# Comparing minibinder variants against a Streptomyces ANTAR domain-containing protein

The target is an ANTAR domain-containing protein from Streptomyces.

Target sequence: MIGREEQAPHEQLTALQEEVEHLRRALVSHAVIDQAIGVVVTVGRLRPEQGWAALKHMSQHTNIKLREVARCLVEWPARGRLPEVIRRALPAAVEHARTGAGADGREDEREVRCGRPG

Starting minibinder sequence: DLVEEAKKLVEEIKKKKAEGASEEEFKELLGRAFEIQAQFAAKLPKLSREEKEEAIKIHEEVLKSFELNPLQKMLFKNFIEMLKESLQ

Backbone model:
């Protein structure tokens, strides 16, 4: 015997709407990070891998989630505003990414004390 | 195709400018322009010569079409310079 809740189309629609919204948020999150890399590489005249490094550097040094830093950067050109914490972190992050990524090669490996990256 | 999307955006800007569109409509178009620029910038090393040449024309047209604030001008001018340097 099927219960009343099993025959409630509204519950099925709600579950589908929640799943669609979850998927939409995941898609937006990937796009926003890629676009933030584009903003940073243009501001700092960086290569894309350096832009990624700068984005991570800002997140780490501000204690703001990477996705939130990225969203702020993507919205910045059109809105003209950037949270002061992020705005102050941007020049140092660009400089760090430029010197670190360009000086000794790969940085995506673990910490290497010998100075021989791969 | 990113170049195709950018060309469509330029046509929309010209149309809205001729119609006297609202400031809010121009903000949406300008936001889309920055999204497209960010996508070009993220893949700059992989763009073909033809794509770079088209991107320069497109970005120069956008630069002329809006009254941009200093940050916005800097972003467009920087990227145009990056494109030109990459064609050398």
């Amino acid at each position: 015997m099927i219960g009343r809740e099993e025959q409630a189309p509204h519950e099925q629609l709600t579950a589908l709407q929640e799943e669609v919204e979850h998927l939409r948020r995941a898609l937006v999150s990937h796009a926003v990070i890629d676009q933030a890399i584009g903003v940073v590489v243009t501001v700092g005249r960086l290569r894309p891998e350096q832009g990624w490094a700068a984005l991570k550097h800002m997140s780490q040094h501000t204690n703001i989630k990477l996705r939130e830093v990225a969203r702020c950067l993507v919205e910045w050109p059109a809105r003209g505003r950037l949270p002061e914490v992020i705005r102050r972190a941007l020049p140092a992050a660009v400089e760090h990414a430029r010197t670190g990524a360009g000086a000794d090669g790969r940085e995506d490996e673990r910490e290497v004390r010998c100075g021989r990256p791969g | 195709d990113l170049v195709e999307e950018a060309k469509k955006l330029v046509e929309e800007i010209k149309k809205k400018k001729a119609e006297g569109a609202s400031e809010e409509e121009f903000k949406e178009l300008l936001g889309r322009a920055f999204e497209i620029q960010a996508q070009f910038a993220a893949k700059l090393p992989k763009l073909s010569r033809e794509e770079k040449e088209e991107a320069i024309k497109i970005h120069e047209e956008v630069l002329k079409s809006f009254e941009l604030n200093p940050l916005q001008k800097m972003l467009f001018k920087n990227f145009i310079e990056m494109l030109k340097e990459s064609l050398q």

All structures and binding effects described here are computed rather than measured.

## 1. Variant E35D

The mutation E35D, in binder helix 2, underperforms the starting design in silico. The binder's Glu35 rests against target Gln35, whereas aspartate only grazes that residue and target Val74. Both side chains are acidic, so the likely cost is lost reach, which new packing between binder Gln72 and target Pro77 does not offset. The starting design remains the template, the best design so far and the basis for the next variant.

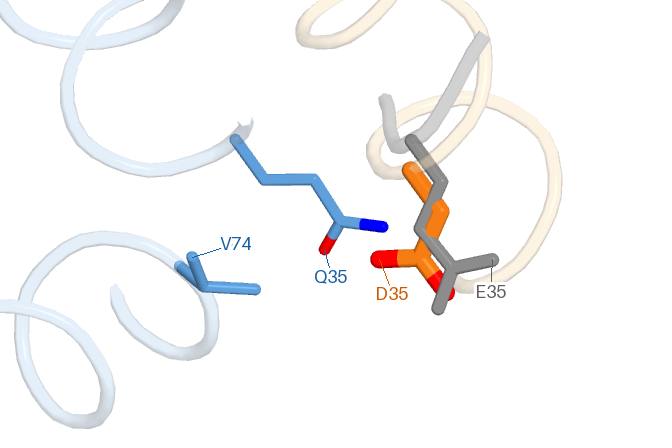
E35D beside target Gln35 and Val74, with the old side chain in gray, the new one in orange and target residues in blue. The close-ups each come from a single predicted structure, whose polar contacts are dashed; the text follows the consensus of the predictions, so the two can differ.

## 2. Variant L75R

In binder helix 4, L75R is predicted to destabilize the complex severely. Leu75 lies against target Thr42 and Pro77, whose methyl group and ring offer nonpolar surface. With arginine, the binder cannot be placed reliably, plausibly because a long, charged side chain is costly to bury there. Leucine stays.

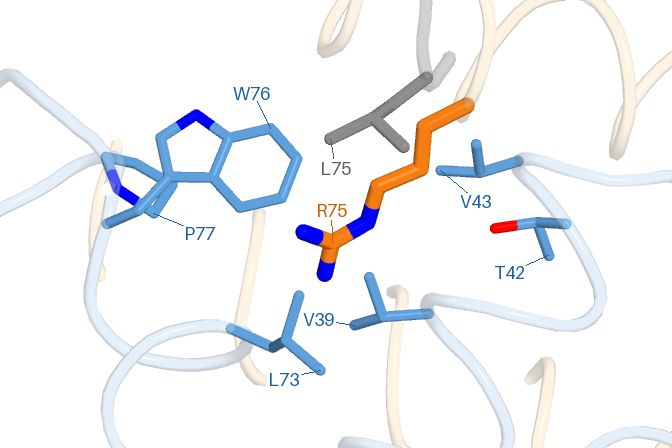
L75R among target Val39, Thr42, Val43, Leu73, Trp76 and Pro77.

## 3. Variant F34Q

F34Q, in binder helix 2, is far inferior to the template by the score. The Phe34 ring meets target Pro77, while the glutamine variant has no dependable bound arrangement. A polar amide is probably a poor partner for the proline's hydrocarbon ring, and the mutation is dropped.

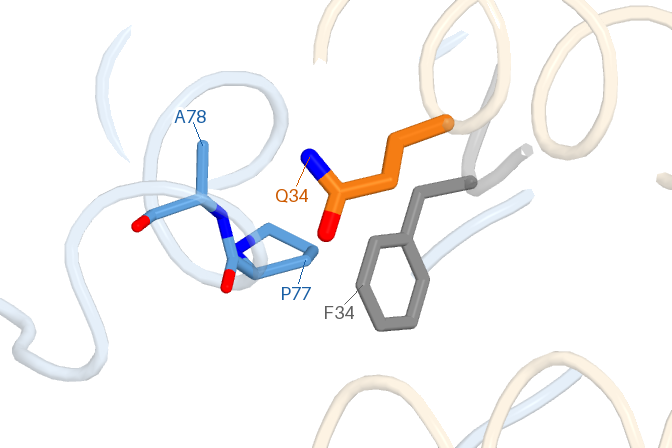
F34Q next to target Pro77 and Ala78.

## 4. Variant A41G

Removing a methyl group from helix 2 with A41G makes the binder underperform badly in silico. Its Ala41 sits against target Gly38, where the absence of a side chain allows close approach. The variant's position on the target is uncertain. Glycine may both leave a gap and loosen the binder's helix, and the template keeps alanine.

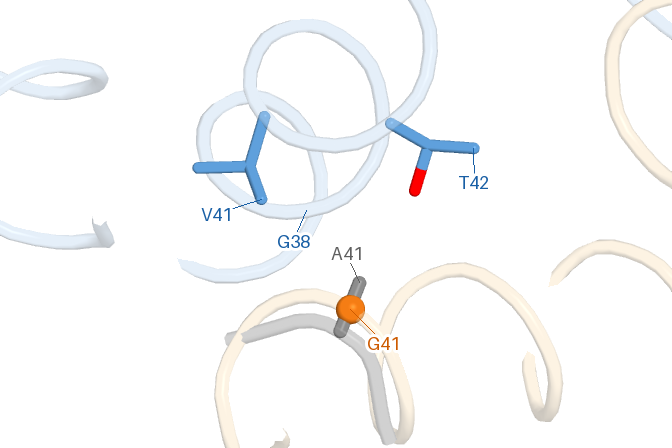
A41G facing target Gly38, Val41 and Thr42.

## 5. Variant D1G

D1G, at the binder's N-terminus, outperforms the template in silico. Neither aspartate nor glycine makes a lasting target contact from this loop position. Elsewhere, binder Leu75 gains packing against target Val43, but the contacts do not explain how the mutation helps. The D1G variant becomes the template.

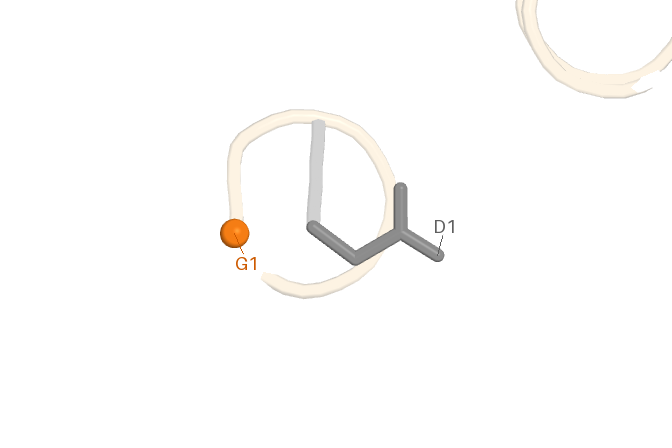
D1G, with no target residue near enough to be drawn.

## 6. Variant M82W

A large destabilization of the complex is predicted for M82W, in binder helix 4. The template's Met82 leans on target Arg45, and with tryptophan no trustworthy model of the complex emerges. Methionine is slim and flexible, so a rigid double ring may simply not fit the same space. Met82 is retained.

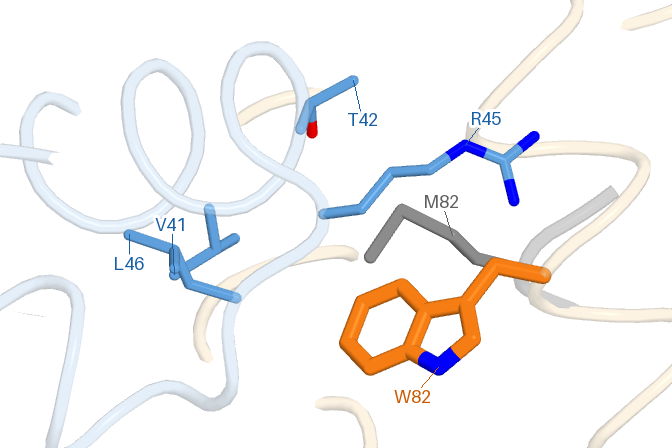
M82W laid onto the template's pose, with target Val41, Thr42, Arg45 and Leu46.

## 7. Variant E85Y

By the score, E85Y, near the end of binder helix 4, is greatly inferior. Glu85 forms a salt bridge with target Arg45, which neutral tyrosine cannot reproduce. The variant's binding geometry is unresolved, but losing the charge pair and adding bulk are both reasonable suspects. The template keeps glutamate.

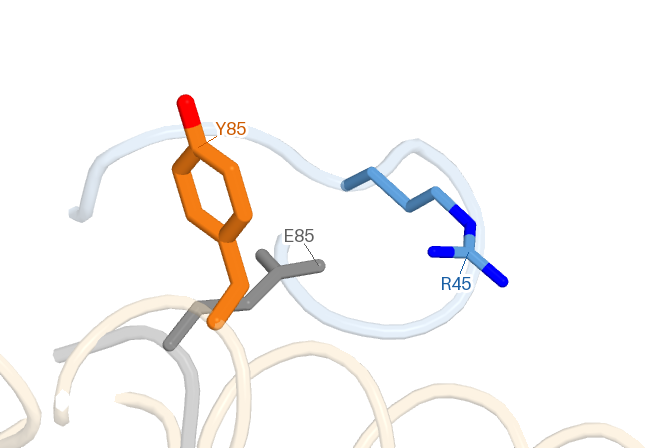
E85Y alongside target Arg45.

## 8. Variant F34L

F34L, in binder helix 2, is predicted to stabilize the complex. Where phenylalanine touches target Pro77, leucine fits against both Pro77 and Ala78. Other contacts shift too: binder Gln37 gains a hydrogen bond to target Thr42 and binder Leu71 reaches target Pro77, while binder Leu75 parts from target Val43.

Set beside F34Q, this suggests that the position needs a nonpolar side chain but not an aromatic one, and that the smaller leucine lets the helices settle better. F34L joins D1G in the template.

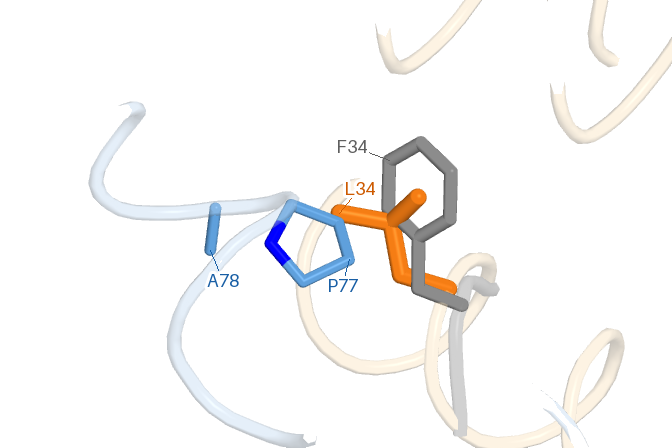
F34L near target Pro77 and Ala78, with the previous binder laid onto the new pose.

## 9. Variant L34Q

At the same binder position, L34Q underperforms by a wide margin in silico. Leucine's packing against target Pro77 and Ala78 gives way to a complex that cannot be modelled with confidence. Glutamine has now fared poorly in place of two different hydrophobic residues, which points to polarity more than size. Leu34 stays.

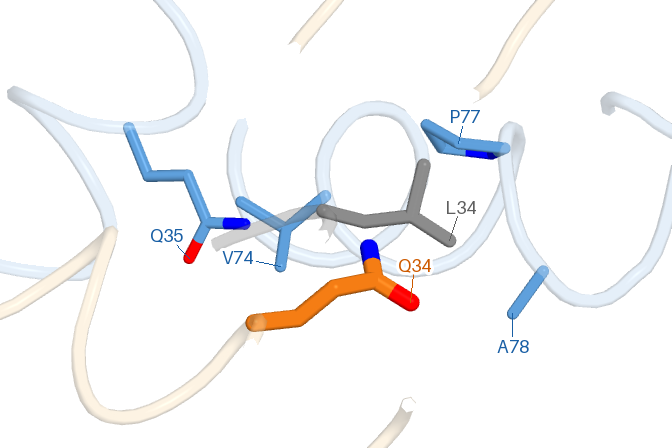
L34Q with target Gln35, Val74, Pro77 and Ala78.

## 10. Variant Q72R

Q72R, in binder helix 4, is expected to destabilize the complex strongly. Gln72 forms a hydrogen bond to the backbone of target Pro77, whereas the arginine variant finds no convincing placement. Arginine can also donate hydrogen bonds, but its extra length and charge may not suit a partner fixed in the backbone. The mutation is set aside.

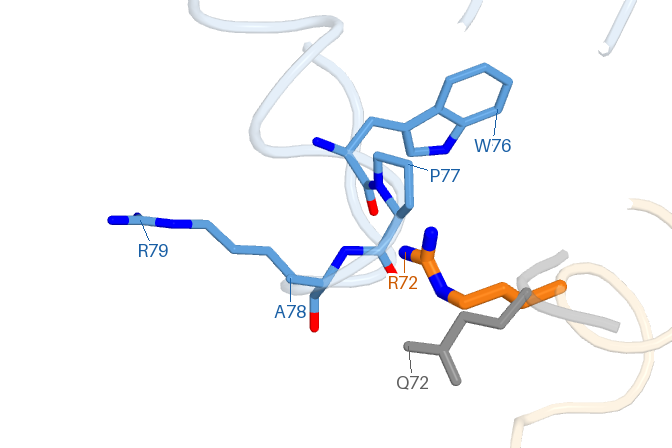
Q72R superimposed on the template's pose, beside target Trp76, Pro77, Ala78 and Arg79.

## 11. Variant F79N

The helix 4 mutation F79N leaves the binder far inferior by the score. Its Phe79 only brushes target Thr42, yet with asparagine the whole bound arrangement becomes uncertain. So light a contact hardly explains the result. The ring may instead support the binder's own fold, and it remains in the template.

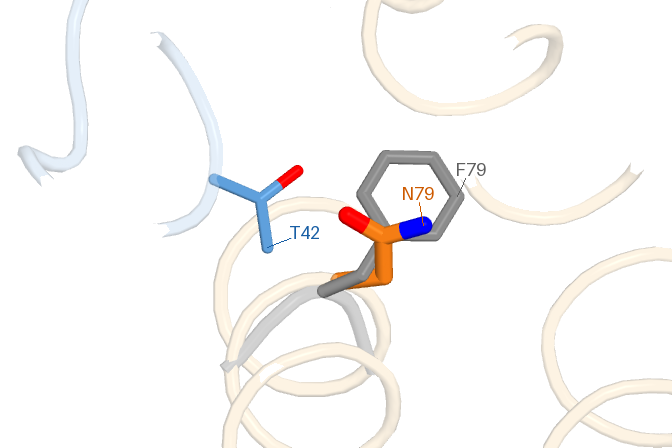
F79N overlaid on the template's pose, near target Thr42.

## 12. Variant N78Y

In silico, N78Y in binder helix 4 underperforms heavily. Asn78 makes a hydrogen bond to the backbone of target Thr42, and the tyrosine variant yields no reliable contacts to compare. Tyrosine carries its hydroxyl at the far end of a large ring, probably too far out to replace the compact amide. Asparagine is kept.

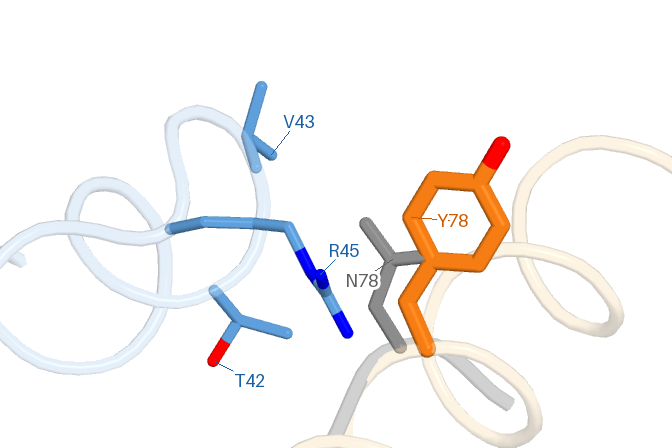
N78Y placed on the template's pose, with target Thr42, Val43 and Arg45.

## 13. Variant N69H

N69H, in the loop before binder helix 4, is predicted to destabilize the complex greatly. Asn69 lightly touches target Pro77, while histidine holds no consistent target contact. Binder Leu71 also loses its packing against that proline, although binder Asn78 gains some against target Arg45. These modest shifts do not fully explain so large a drop. One possibility is that Asn69, which is retained, helps position the start of the helix.

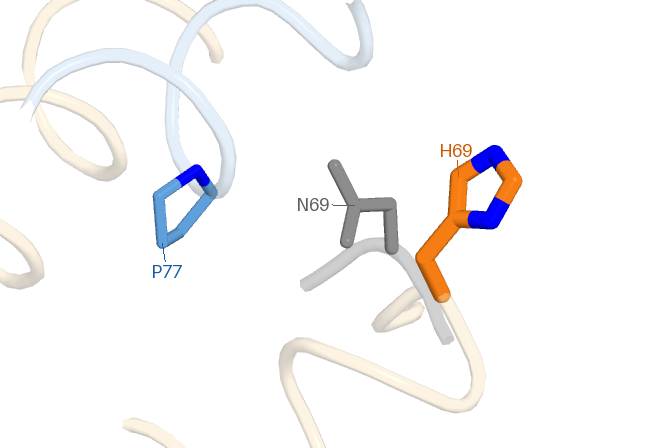
N69H near target Pro77.

## 14. Variant L71M

L71M, early in binder helix 4, is inferior by the score. Leucine and methionine both lie against target Trp76 and Pro77, so the contacts offer no explanation for the difference. The template continues with Leu71.

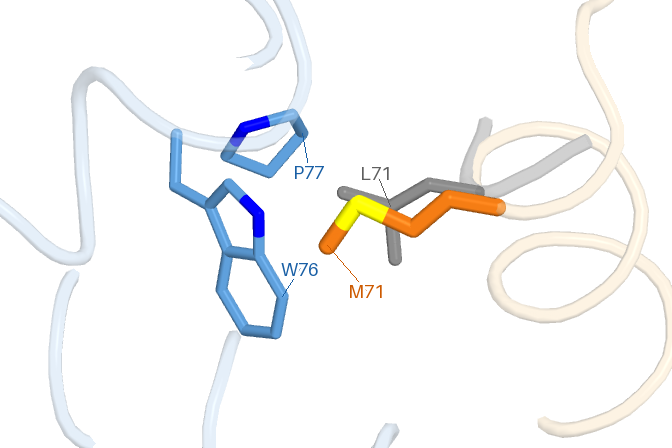
L71M against target Trp76 and Pro77.

## 15. Variant E35K

Reversing a charge in binder helix 2 with E35K gives a variant that is superior by the score. Glutamate packs against target Gln35, whereas lysine extends to target Val74, and binder Met82 gains contact with target Val41.

Lysine's long hydrocarbon stem plausibly suits the valine, a reading consistent with the poorer result for the short aspartate. No salt bridge appears for Lys35, so the role of its charge is unclear. E35K is carried forward with D1G and F34L.

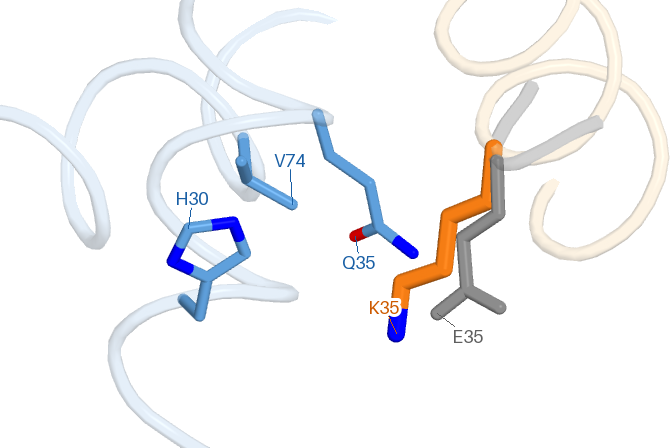
E35K with target His30, Gln35 and Val74.

## 16. Variant E81D

E81D, in binder helix 4, performs about level with the template in silico. Glutamate and aspartate each make only glancing contact with target Arg45. With the charge preserved and little contact to lose, length seems to matter little here. The mutation is not adopted.

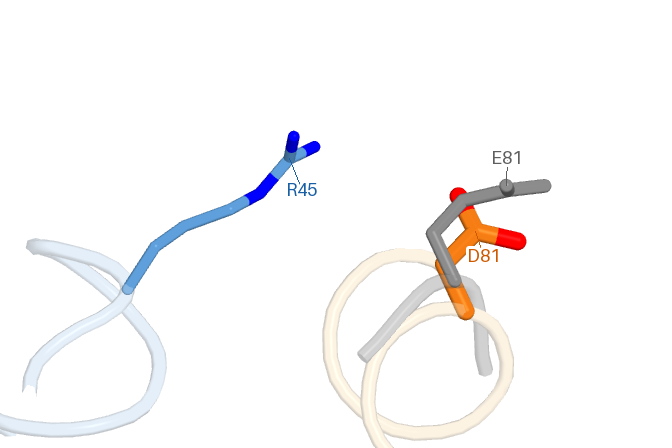
E81D beside target Arg45.

## 17. Variant L71M with Lys35 present

On the template that now carries Lys35, L71M is predicted to leave the complex's stability essentially unchanged. Either binder side chain again covers target Trp76 and Pro77. The same mutation was unfavorable in variant 14, which suggests that its effect depends on the surrounding sequence or varies between predictions. Methionine offers no advantage in either setting, so leucine stays.

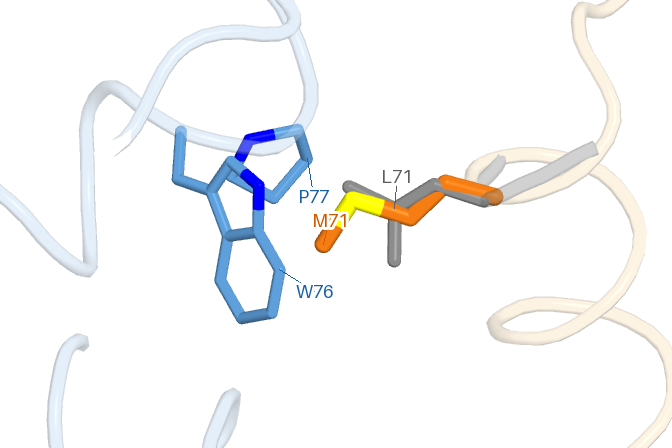
L71M in the Lys35 template, next to target Trp76 and Pro77.

## 18. Variant M74Y

M74Y, in binder helix 4, is roughly equal to the template by the score. Tyrosine preserves methionine's packing against target Val43 and adds a hydrogen bond to that residue's backbone, while binder Asn78 picks up contact with target Arg45. The new bond may only repay the cost of taking its partners away from water. The template is unchanged.

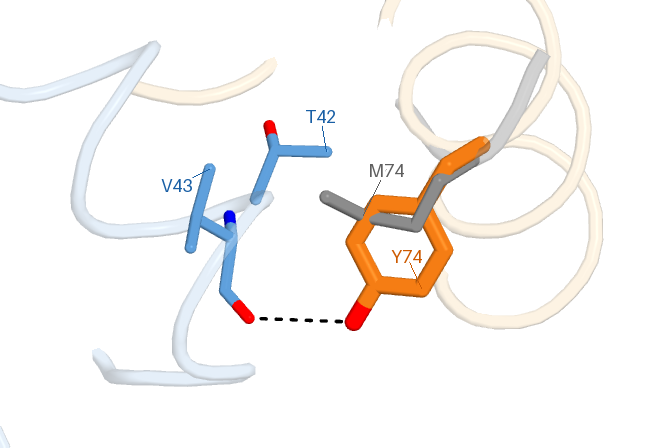
M74Y alongside target Thr42 and Val43.

## The resulting design and what the predictions favor

The best design overall is variant 15, which carries D1G, F34L and E35K. It far outperforms the starting design in silico, and its interface is predicted with confidence.

Final minibinder sequence: GLVEEAKKLVEEIKKKKAEGASEEEFKELLGRALKIQAQFAAKLPKLSREEKEEAIKIHEEVLKSFELNPLQKMLFKNFIEMLKESLQ

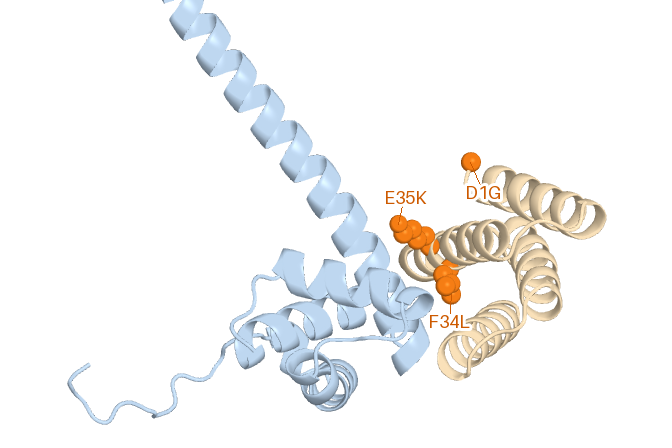
The whole final complex, with the target in pale blue, the binder in pale orange and side chains that differ from the start as orange spheres.

The predictions favor a binder whose helices 2 and 4 cover the target's nonpolar surface with closely fitting side chains. Binder Leu34, Leu71 and Leu75 gather around target Pro77, with leucine preferred to phenylalanine at position 34. The binder's small Ala38 and Ala41 face target Gly38, and its long Lys35 reaches target Val74. Flexible binder Met82 lies against target Val41 and Arg45, while binder position 74 accepts methionine or tyrosine against target Val43.

Around this packing, the models favor well-placed polar groups. The amides of binder Gln72 and Asn78 bond to the target backbone at Pro77 and Thr42 respectively, binder Gln37 also bonds to target Thr42, and acidic binder Glu85 pairs with target Arg45.

Within the binder, the predictions argue against glutamine at 34, arginine at 72 or 75, a shortened side chain at 35 or 41, and large aromatic rings at 78, 82 or 85. They also favor keeping Asn69 and Phe79, even though both make little contact with the target.